Researcher: The target is a UPF0033 domain-containing protein from Moorellaceae, and the binder is a nanobody. Each chain is numbered straight along its sequence.

Target sequence: MAVYRLDTCGEMCPIPIVRTKVKLKELQPGDLLIVTSDHSCTSRSLAETVQKMGHRVEVREVAHGVWEVVIEKV

Starting nanobody: EVQLVESGGGLVQAGGSLRLSCVASGIDVSDHVLAWYRQPPGNERDWVATIDGDELYYADSVKGRFTVSRDNAKNTLYLQMNSLEPEDTATYYCWDVNNEIWGQGTLVTVSS

Folding the sequences together gives this model.
């Protein structure tokens, strides 16, 4: 069980979603991936996409205008 | 070792067409998510297009004019650029999303 981070600040759709999908393929069930975004619409779209893939996801605002999408690979 | 080598850049008149190539080694382009970016002179690198399996994505500024594709047999990514405008002048880079590797870039200059 490991924790990985992916910084997508400054990037717009579809890039954060595509990068997240690629990274998740490299992880094992039970691993965490924390994706940082500075665009709320991007973080919501990412969370929806990952949830549809079957993973557990939580979105949290960690600073003004900065969100973390916390993904547990299932 | 993963390498991406872009080619096909050059000087072209506005309204013209150009096809860029990105030859990959050390990966199989059919198994990777690949993208084109461009860096206009004096500006930041901007996203242009992405190919993810059968899914194609384009920046609004290039939709309808540019087409991304690949030839799996040649292990090559392409960017077909039509109806070129002076604002398309930039160094174009291919990007392997999986490995986070850039090519060296190829310069495209569009004159009016």
């Amino acid at each position: 069980m490991a924790v990985y981070r992916l910084d997508t600040c400054g990037e717009m759709c579809p890039i954060p979603i595509v990068r997240t999908k690629v990274k998740l393929k490299e992880l094992q069930p039970g691993d965490l991936l924390i994706v940082t975004s500075d665009h709320s619409c991007t973080s919501r779209s990412l969370a929806e996409t990952v949830q549809k893939m079957g993973h557990r996801v939580e979105v949290r605002e960690v600073a003004h205008g900065v969100w973390e999408v916390v993904i547990e690979k299932v | 070792e993963v390498q991406l080598v872009e080619s096909g850049g050059g000087l072209v008149q506005a309204g013209g067409s150009l096809r860029l190539s990105c030859v990959a080694s050390g990966i199989d382009v059919s198994d990777h998510v690949l993208a084109w970016y461009r860096q206009p002179p004096g500006n930041e690198r901007d996203w242009v297009a992405t190919i993810d399996g059968d899914e194609l994505y384009y920046a609004d500024s290039v939709k309808g004019r540019f087409t991304v594709s690949r030839d799996n047999a040649k292990n090559t990514l392409y960017l077909q650029m039509n109806s070129l405008e002076p604002e398309d002048t930039a160094t174009y880079y291919c990007w392997d999303v999986n490995n986070e590797i850039w090519g060296q870039g190829t310069l495209v200059t569009v004159s009016s």

Modeller: Every structure and every effect here comes from a structure prediction model's own rating of the interface; nothing is measured.

Researcher: Take Y57S + N98Q. In the starting binder, Tyr57 in CDR2 packs against the target's Pro14, and Asn98 in CDR3 packs against the target's Val22. Weaker or stronger: the binder with both replacements?

Modeller: Weaker, by the prediction, so the starting design remains the incumbent. The mutant's pose is too uncertain to read new contacts from. Serine is much smaller than tyrosine and has no ring to lay against Pro14, which may be part of the loss, but the pair can't be separated.

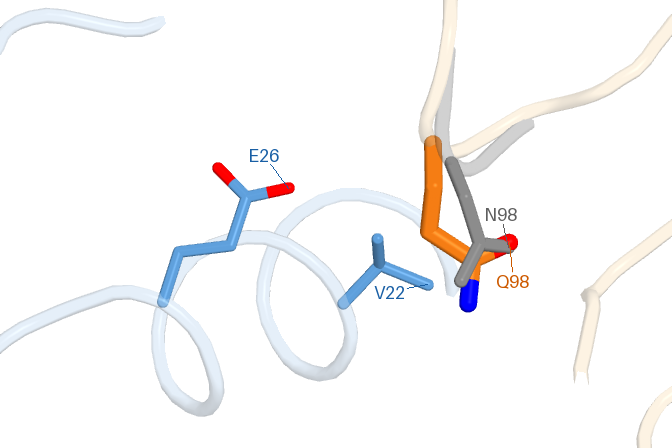
N98Q laid onto the starting design's pose, with the old side chain in gray, the new one in orange and the target's Val22 and Glu26 in blue. Only one of the repeated predictions is pictured each time, with dashes for its possible hydrogen bonds; some don't hold up in repeat predictions, and the text doesn't count them.

Researcher: True or false: V33I + E100I strengthens binding to the target. Val33, in CDR1, packs on the target's Val18 and Val22, while Glu100, in CDR3, forms a salt bridge with the target's Arg19.

Modeller: False; binding is predicted to get weaker, and the incumbent stands. Again the modelled pose can't be trusted in detail. Isoleucine has no charge to offer Arg19, a plausible contributor, though V33I changes at the same time and could matter too.

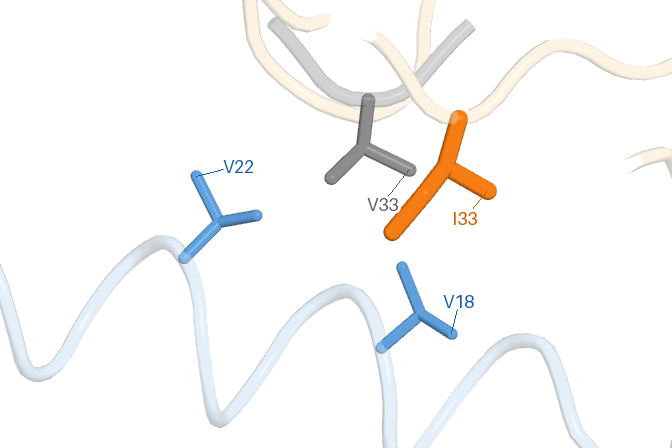
V33I near the target's Val18 and Val22.

Researcher: Now a single replacement, T50V. Thr50 sits in CDR2 and has only a glancing contact with the target's Ile15. Hypothetically, would T50V make this binder worse at binding the target or better?

Modeller: Better, according to the model. Val50 is still only lightly engaged, but it now lies near the target's Pro14, Ile15 and Val18. Those are nonpolar neighbors, and valine, lacking threonine's hydroxyl, probably suits them better. T50V is carried forward.

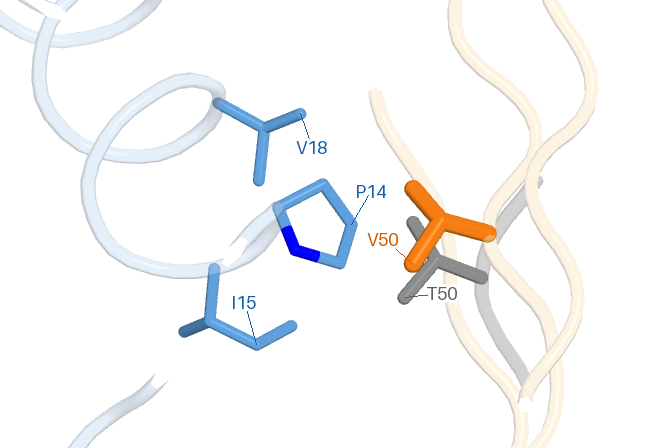
T50V beside the target's Pro14, Ile15 and Val18.

Researcher: With T50V in the incumbent, Val33 packs on the target's Val22 alone, and Asp52 in CDR2 forms a salt bridge with the target's Lys21. Is V33W + D52Y harmful or helpful?

Modeller: Harmful, apparently, and by a large predicted margin, so it is dropped. Trp33 reaches Val18, Lys21 and Val22, and Tyr52 hydrogen-bonds to Lys25. Against that, the binder's Trp95 and Glu100 both lose their contacts with Arg19. Giving up the negative charge opposite Lys21 likely costs something, but the two replacements come together, so neither can be blamed alone.

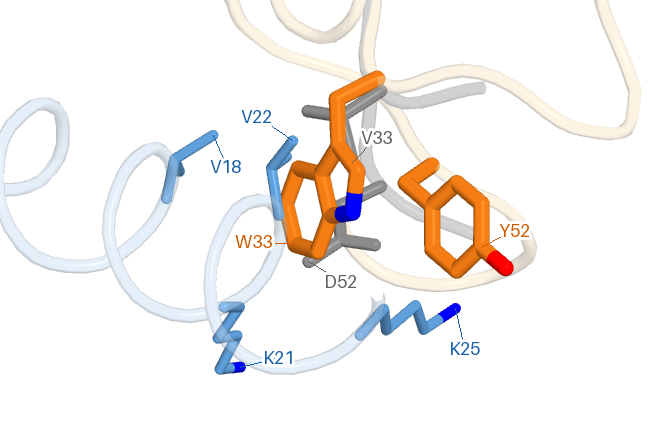
V33W + D52Y with the target's Val18, Lys21, Val22 and Lys25.

Researcher: Then leave Asp52 alone and change only Val33, which still packs on the target's Val22. If V33Y were made, would you call the result a stronger or weaker binder?

Modeller: Weaker, and the predicted drop is large. The incumbent is unchanged. Tyr33 actually touches more of the target: Val18, Lys21, Val22 and Lys25. So the contact list doesn't explain the result. One inference is that a side chain this bulky is poorly accommodated at position 33.

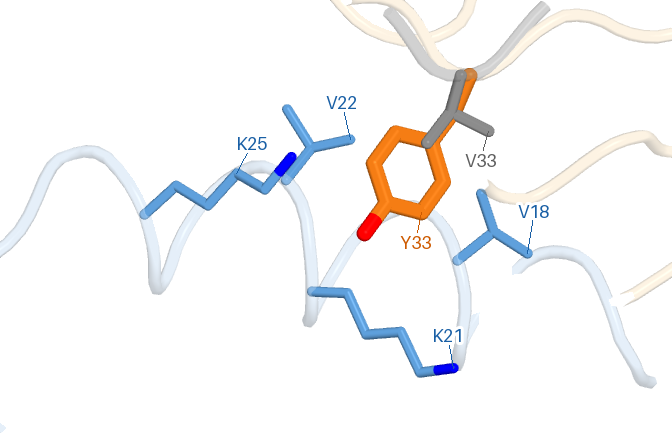
V33Y with the target's Val18, Lys21, Val22 and Lys25.

Researcher: On to CDR3. Val97 packs on the target's Arg19 and Val22, and Asn99 has no steady contact with the target. Would V97F + N99D help or hurt the interaction with the target?

Modeller: Help, the model predicts. Phe97 packs on Ile15, Val18 and Arg19, while Asp99 still has no steady contact. The gain comes even though Trp95 and Glu100 lose their contacts with Arg19. Phenylalanine's larger, aromatic side chain offers more nonpolar surface to Ile15 and Val18, a likely factor, but N99D can't be ruled out as a contributor. Both replacements join T50V in the incumbent.

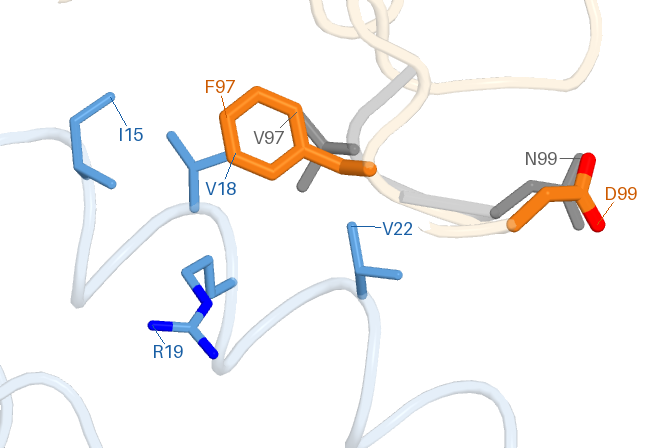
V97F + N99D with the target's Ile15, Val18, Arg19 and Val22.

Researcher: Phe97 now packs on the target's Ile15, Val18 and Arg19. Weaker or stronger: the binder with F97L?

Modeller: Weaker, with a large predicted loss, so Phe97 stays. Leu97 packs on Val18, Arg19 and Val22 but no longer on Ile15. Nearby, the binder's Val33 and Tyr57 pick up Val18 while Val50 lets go of it. Leucine is nonpolar too, so what is missing is probably the aromatic ring and its size.

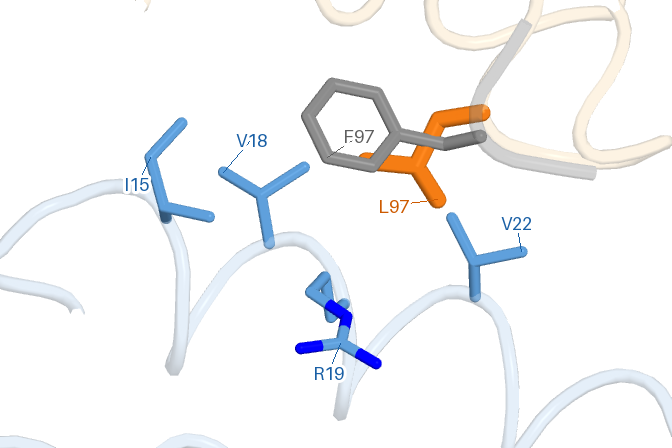
F97L with the target's Ile15, Val18, Arg19 and Val22.

Researcher: Back to Asp52, whose salt bridge with the target's Lys21 is intact in this incumbent. True or false: D52V strengthens binding to the target.

Modeller: False; the prediction is weaker binding, and Asp52 is kept. Val52 packs on Val18 instead, but it has no charge to pair with Lys21. Since this is the only replacement, the lost salt bridge is the natural suspect.

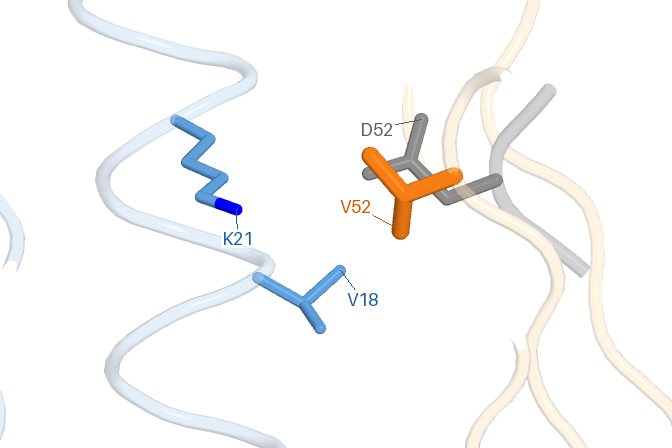
D52V beside the target's Val18 and Lys21.

Researcher: Consider V50I + E55W, both in CDR2. Val50 packs on the target's Val18, and Glu55 forms a salt bridge with the target's Lys21. Hypothetically, would the pair make this binder worse at binding the target or better?

Modeller: Worse, in the model's estimate, and the incumbent holds. Ile50 still packs on Val18, and Tyr57 adds a contact there. Trp55, however, only grazes Lys21. An uncharged tryptophan can't replace glutamate's salt bridge, which may account for the loss, though this mutant alone doesn't clear V50I.

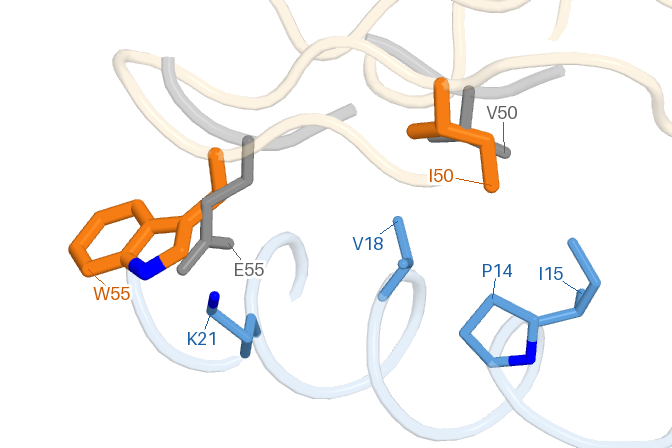
V50I + E55W with the target's Pro14, Ile15, Val18 and Lys21.

Researcher: Is Y57R + F97L harmful or helpful? Tyr57 packs on the target's Pro14, and Phe97 on Ile15, Val18 and Arg19.

Modeller: Harmful, apparently, with a large predicted drop; neither replacement is kept. No reliable pose comes out, so there are no new contacts to discuss. F97L is already predicted to do heavy damage on its own in this same incumbent, which leaves the effect of Y57R unreadable.

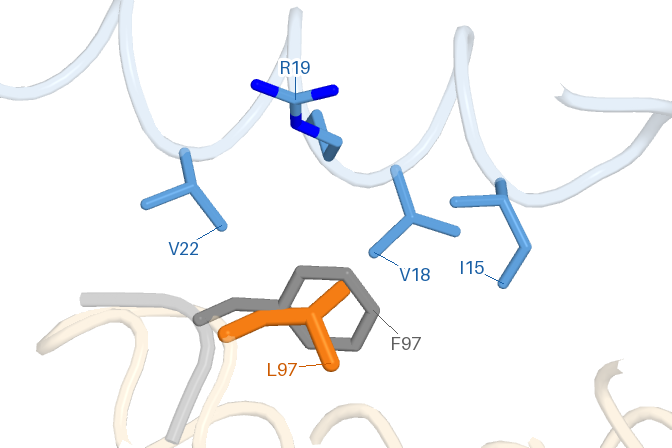
F97L, from the Y57R + F97L mutant, with the target's Ile15, Val18, Arg19 and Val22.

Researcher: What about E55D + Y57W? Glu55 holds its salt bridge with the target's Lys21, and Tyr57 its packing on Pro14. If both replacements were made, would you call the result a stronger or weaker binder?

Modeller: Weaker, as predicted, so both original residues remain. Trp57 packs on Pro14 and adds Val18, yet Asp55 has only a marginal contact with Lys21. Aspartate keeps the negative charge on a shorter side chain, so reach may be the problem. Y57W could also contribute.

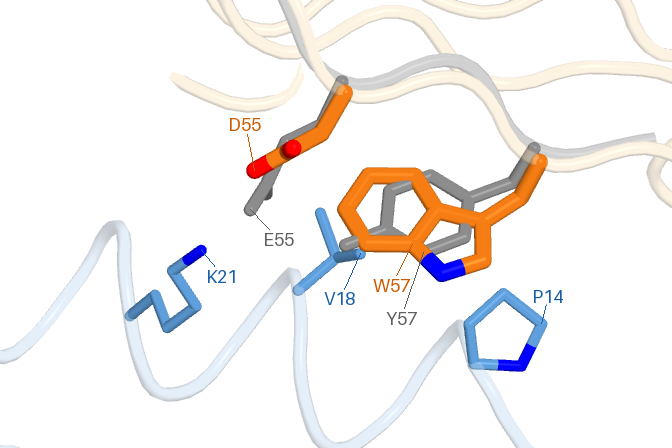
E55D + Y57W with the target's Pro14, Val18 and Lys21.

Researcher: Would F97S + N98F help or hurt the interaction with the target? Phe97 packs on the target's Ile15, Val18 and Arg19, and its neighbor Asn98 packs on Val22.

Modeller: Hurt, and severely, by the prediction. The incumbent is untouched. The pose is too unsure to interpret. Serine is small and polar, a poor stand-in for phenylalanine against Ile15 and Val18, but N98F may share the blame.

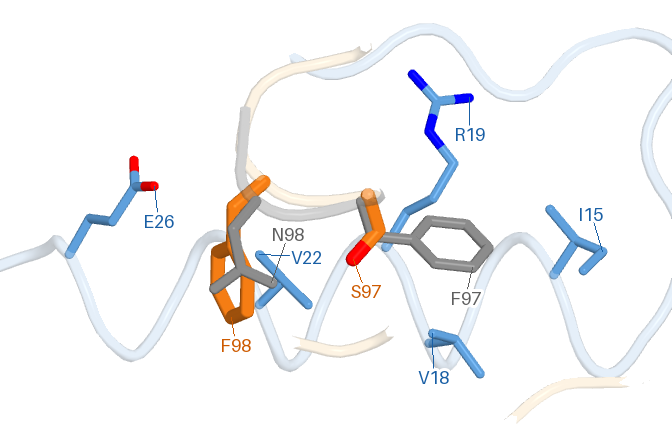
F97S + N98F laid onto the incumbent's pose, with the target's Ile15, Val18, Arg19, Val22 and Glu26.

Researcher: Next, V33S + V50I. Val33 packs on the target's Val22, and Val50 on the target's Val18. Weaker or stronger: the binder with these two?

Modeller: Stronger, the model predicts, and both are carried forward. The contacts don't explain why: Ser33 sits only loosely near Val18 and Val22, and Ile50 just as loosely near Pro14, Ile15 and Val18. The gain belongs to the pair, since neither replacement is isolated here.

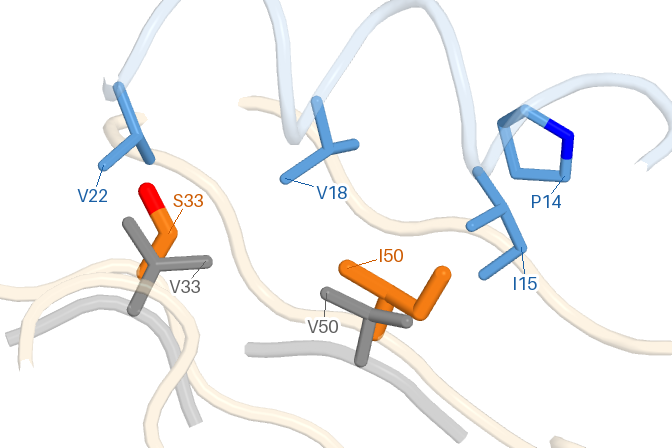
V33S + V50I with the target's Pro14, Ile15, Val18 and Val22.

Researcher: True or false: I50Y + D52Y strengthens binding to the target. Ile50 has those loose contacts with Pro14, Ile15 and Val18; Asp52 packs on the target's Val18 and keeps its salt bridge with Lys21.

Modeller: False; binding is predicted to become much weaker, and the incumbent stays. The model settles on no dependable pose. Tyrosine lacks aspartate's negative charge, so the loss of the Lys21 pairing is a reasonable suspect, with I50Y possibly adding to it.

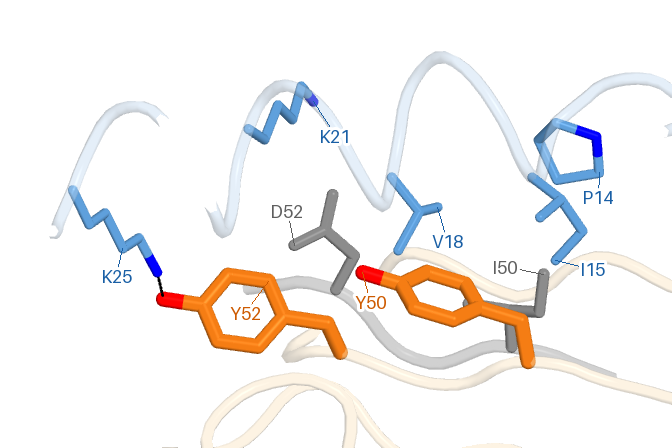
I50Y + D52Y with the target's Pro14, Ile15, Val18, Lys21 and Lys25.

Researcher: Tyr57 still packs on the target's Pro14, and Asn98 on the target's Val22. Hypothetically, would Y57I + N98M make this binder worse at binding the target or better?

Modeller: Worse, and by a wide predicted margin, so both are rejected. Yet Ile57 still packs on Pro14, and Met98 on Val22. The contacts give no explanation, and the pair can't be untangled.

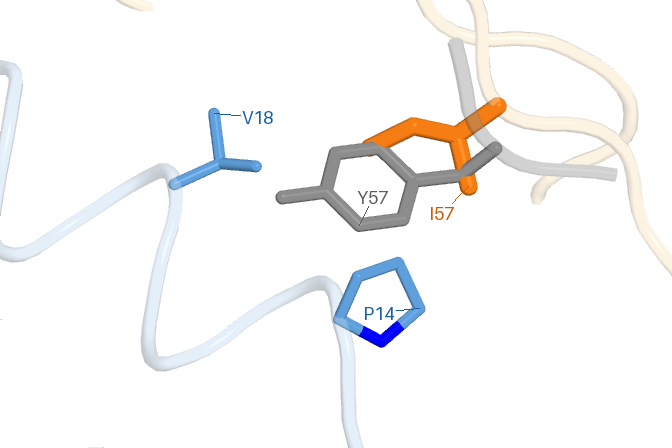
Y57I with the target's Pro14 and Val18.

Researcher: One more look at Phe97, packed on the target's Ile15, Val18 and Arg19. Is F97I harmful or helpful?

Modeller: Harmful, apparently; the model predicts weaker binding, and Phe97 is retained. Ile97 packs on Arg19 and Val22. Elsewhere, Ile50 packs on Ile15, Trp95 packs on Arg19, and Glu100 regains its salt bridge with Arg19. Those gains don't make up the difference, perhaps because isoleucine has no aromatic ring to set against Ile15 and Val18.

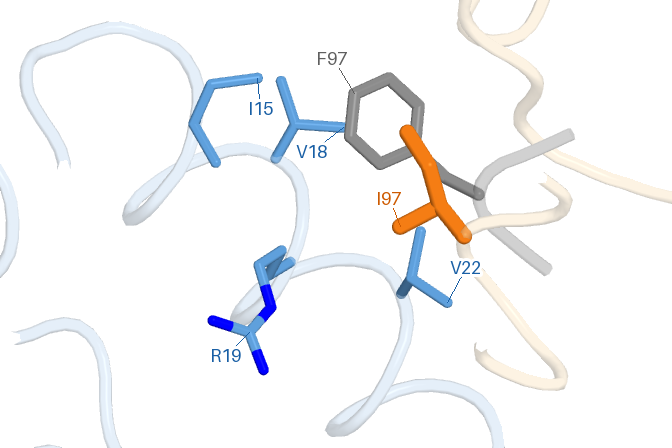
F97I with the target's Ile15, Val18, Arg19 and Val22.

Researcher: So which design finishes as the overall best?

Modeller: The one carrying V33S + T50I + V97F + N99D relative to the start. It is predicted to bind far better than the starting nanobody, though its modelled interface is only moderately confident.

Best design: EVQLVESGGGLVQAGGSLRLSCVASGIDVSDHSLAWYRQPPGNERDWVAIIDGDELYYADSVKGRFTVSRDNAKNTLYLQMNSLEPEDTATYYCWDFNDEIWGQGTLVTVSS

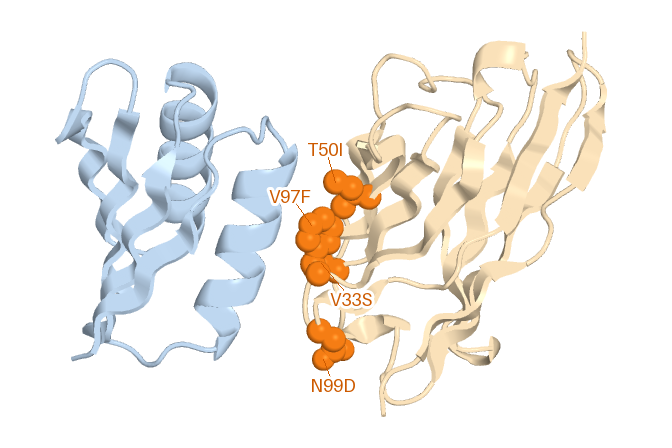
The whole complex, target in pale blue and binder in pale orange, with the side chains that differ from the start shown as orange spheres.

Researcher: What does this target want from a binder?

Modeller: The predictions favor a nonpolar, aromatic center flanked by negative charge. Phe97 is the clearest case: it packs on the target's Ile15, Val18 and Arg19, and leucine or isoleucine alone in its place is predicted to weaken binding. Asp52 comes next. It pairs with Lys21, and valine alone there is predicted to be worse. Glu55 also pairs with Lys21, and both mutants that change it lose ground, though always with a second replacement.

Position 50 favors a modest nonpolar side chain: valine is predicted to beat threonine, and isoleucine appears in both a losing and a winning pair. Position 33 seems to want something small. Tyrosine alone does large predicted damage, while serine arrives in a winning pair.

Tyr57 on Pro14 and Asn98 on Val22 are best left alone, as is framework Trp47, which packs on Pro14 and Ile15 and is never varied. Every mutant touching 57 or 98 is predicted to be weaker, but always in combination, so that advice is cautious. The salt bridge from Glu100 to Arg19 looks dispensable, since the improvement with Phe97 comes without it.

What to avoid, then, is bulk at 33, uncharged side chains at 52, and trading away the aromatic ring at 97. Counting contacts is also a poor guide: Tyr33 touches more of the target and is still predicted to bind much worse.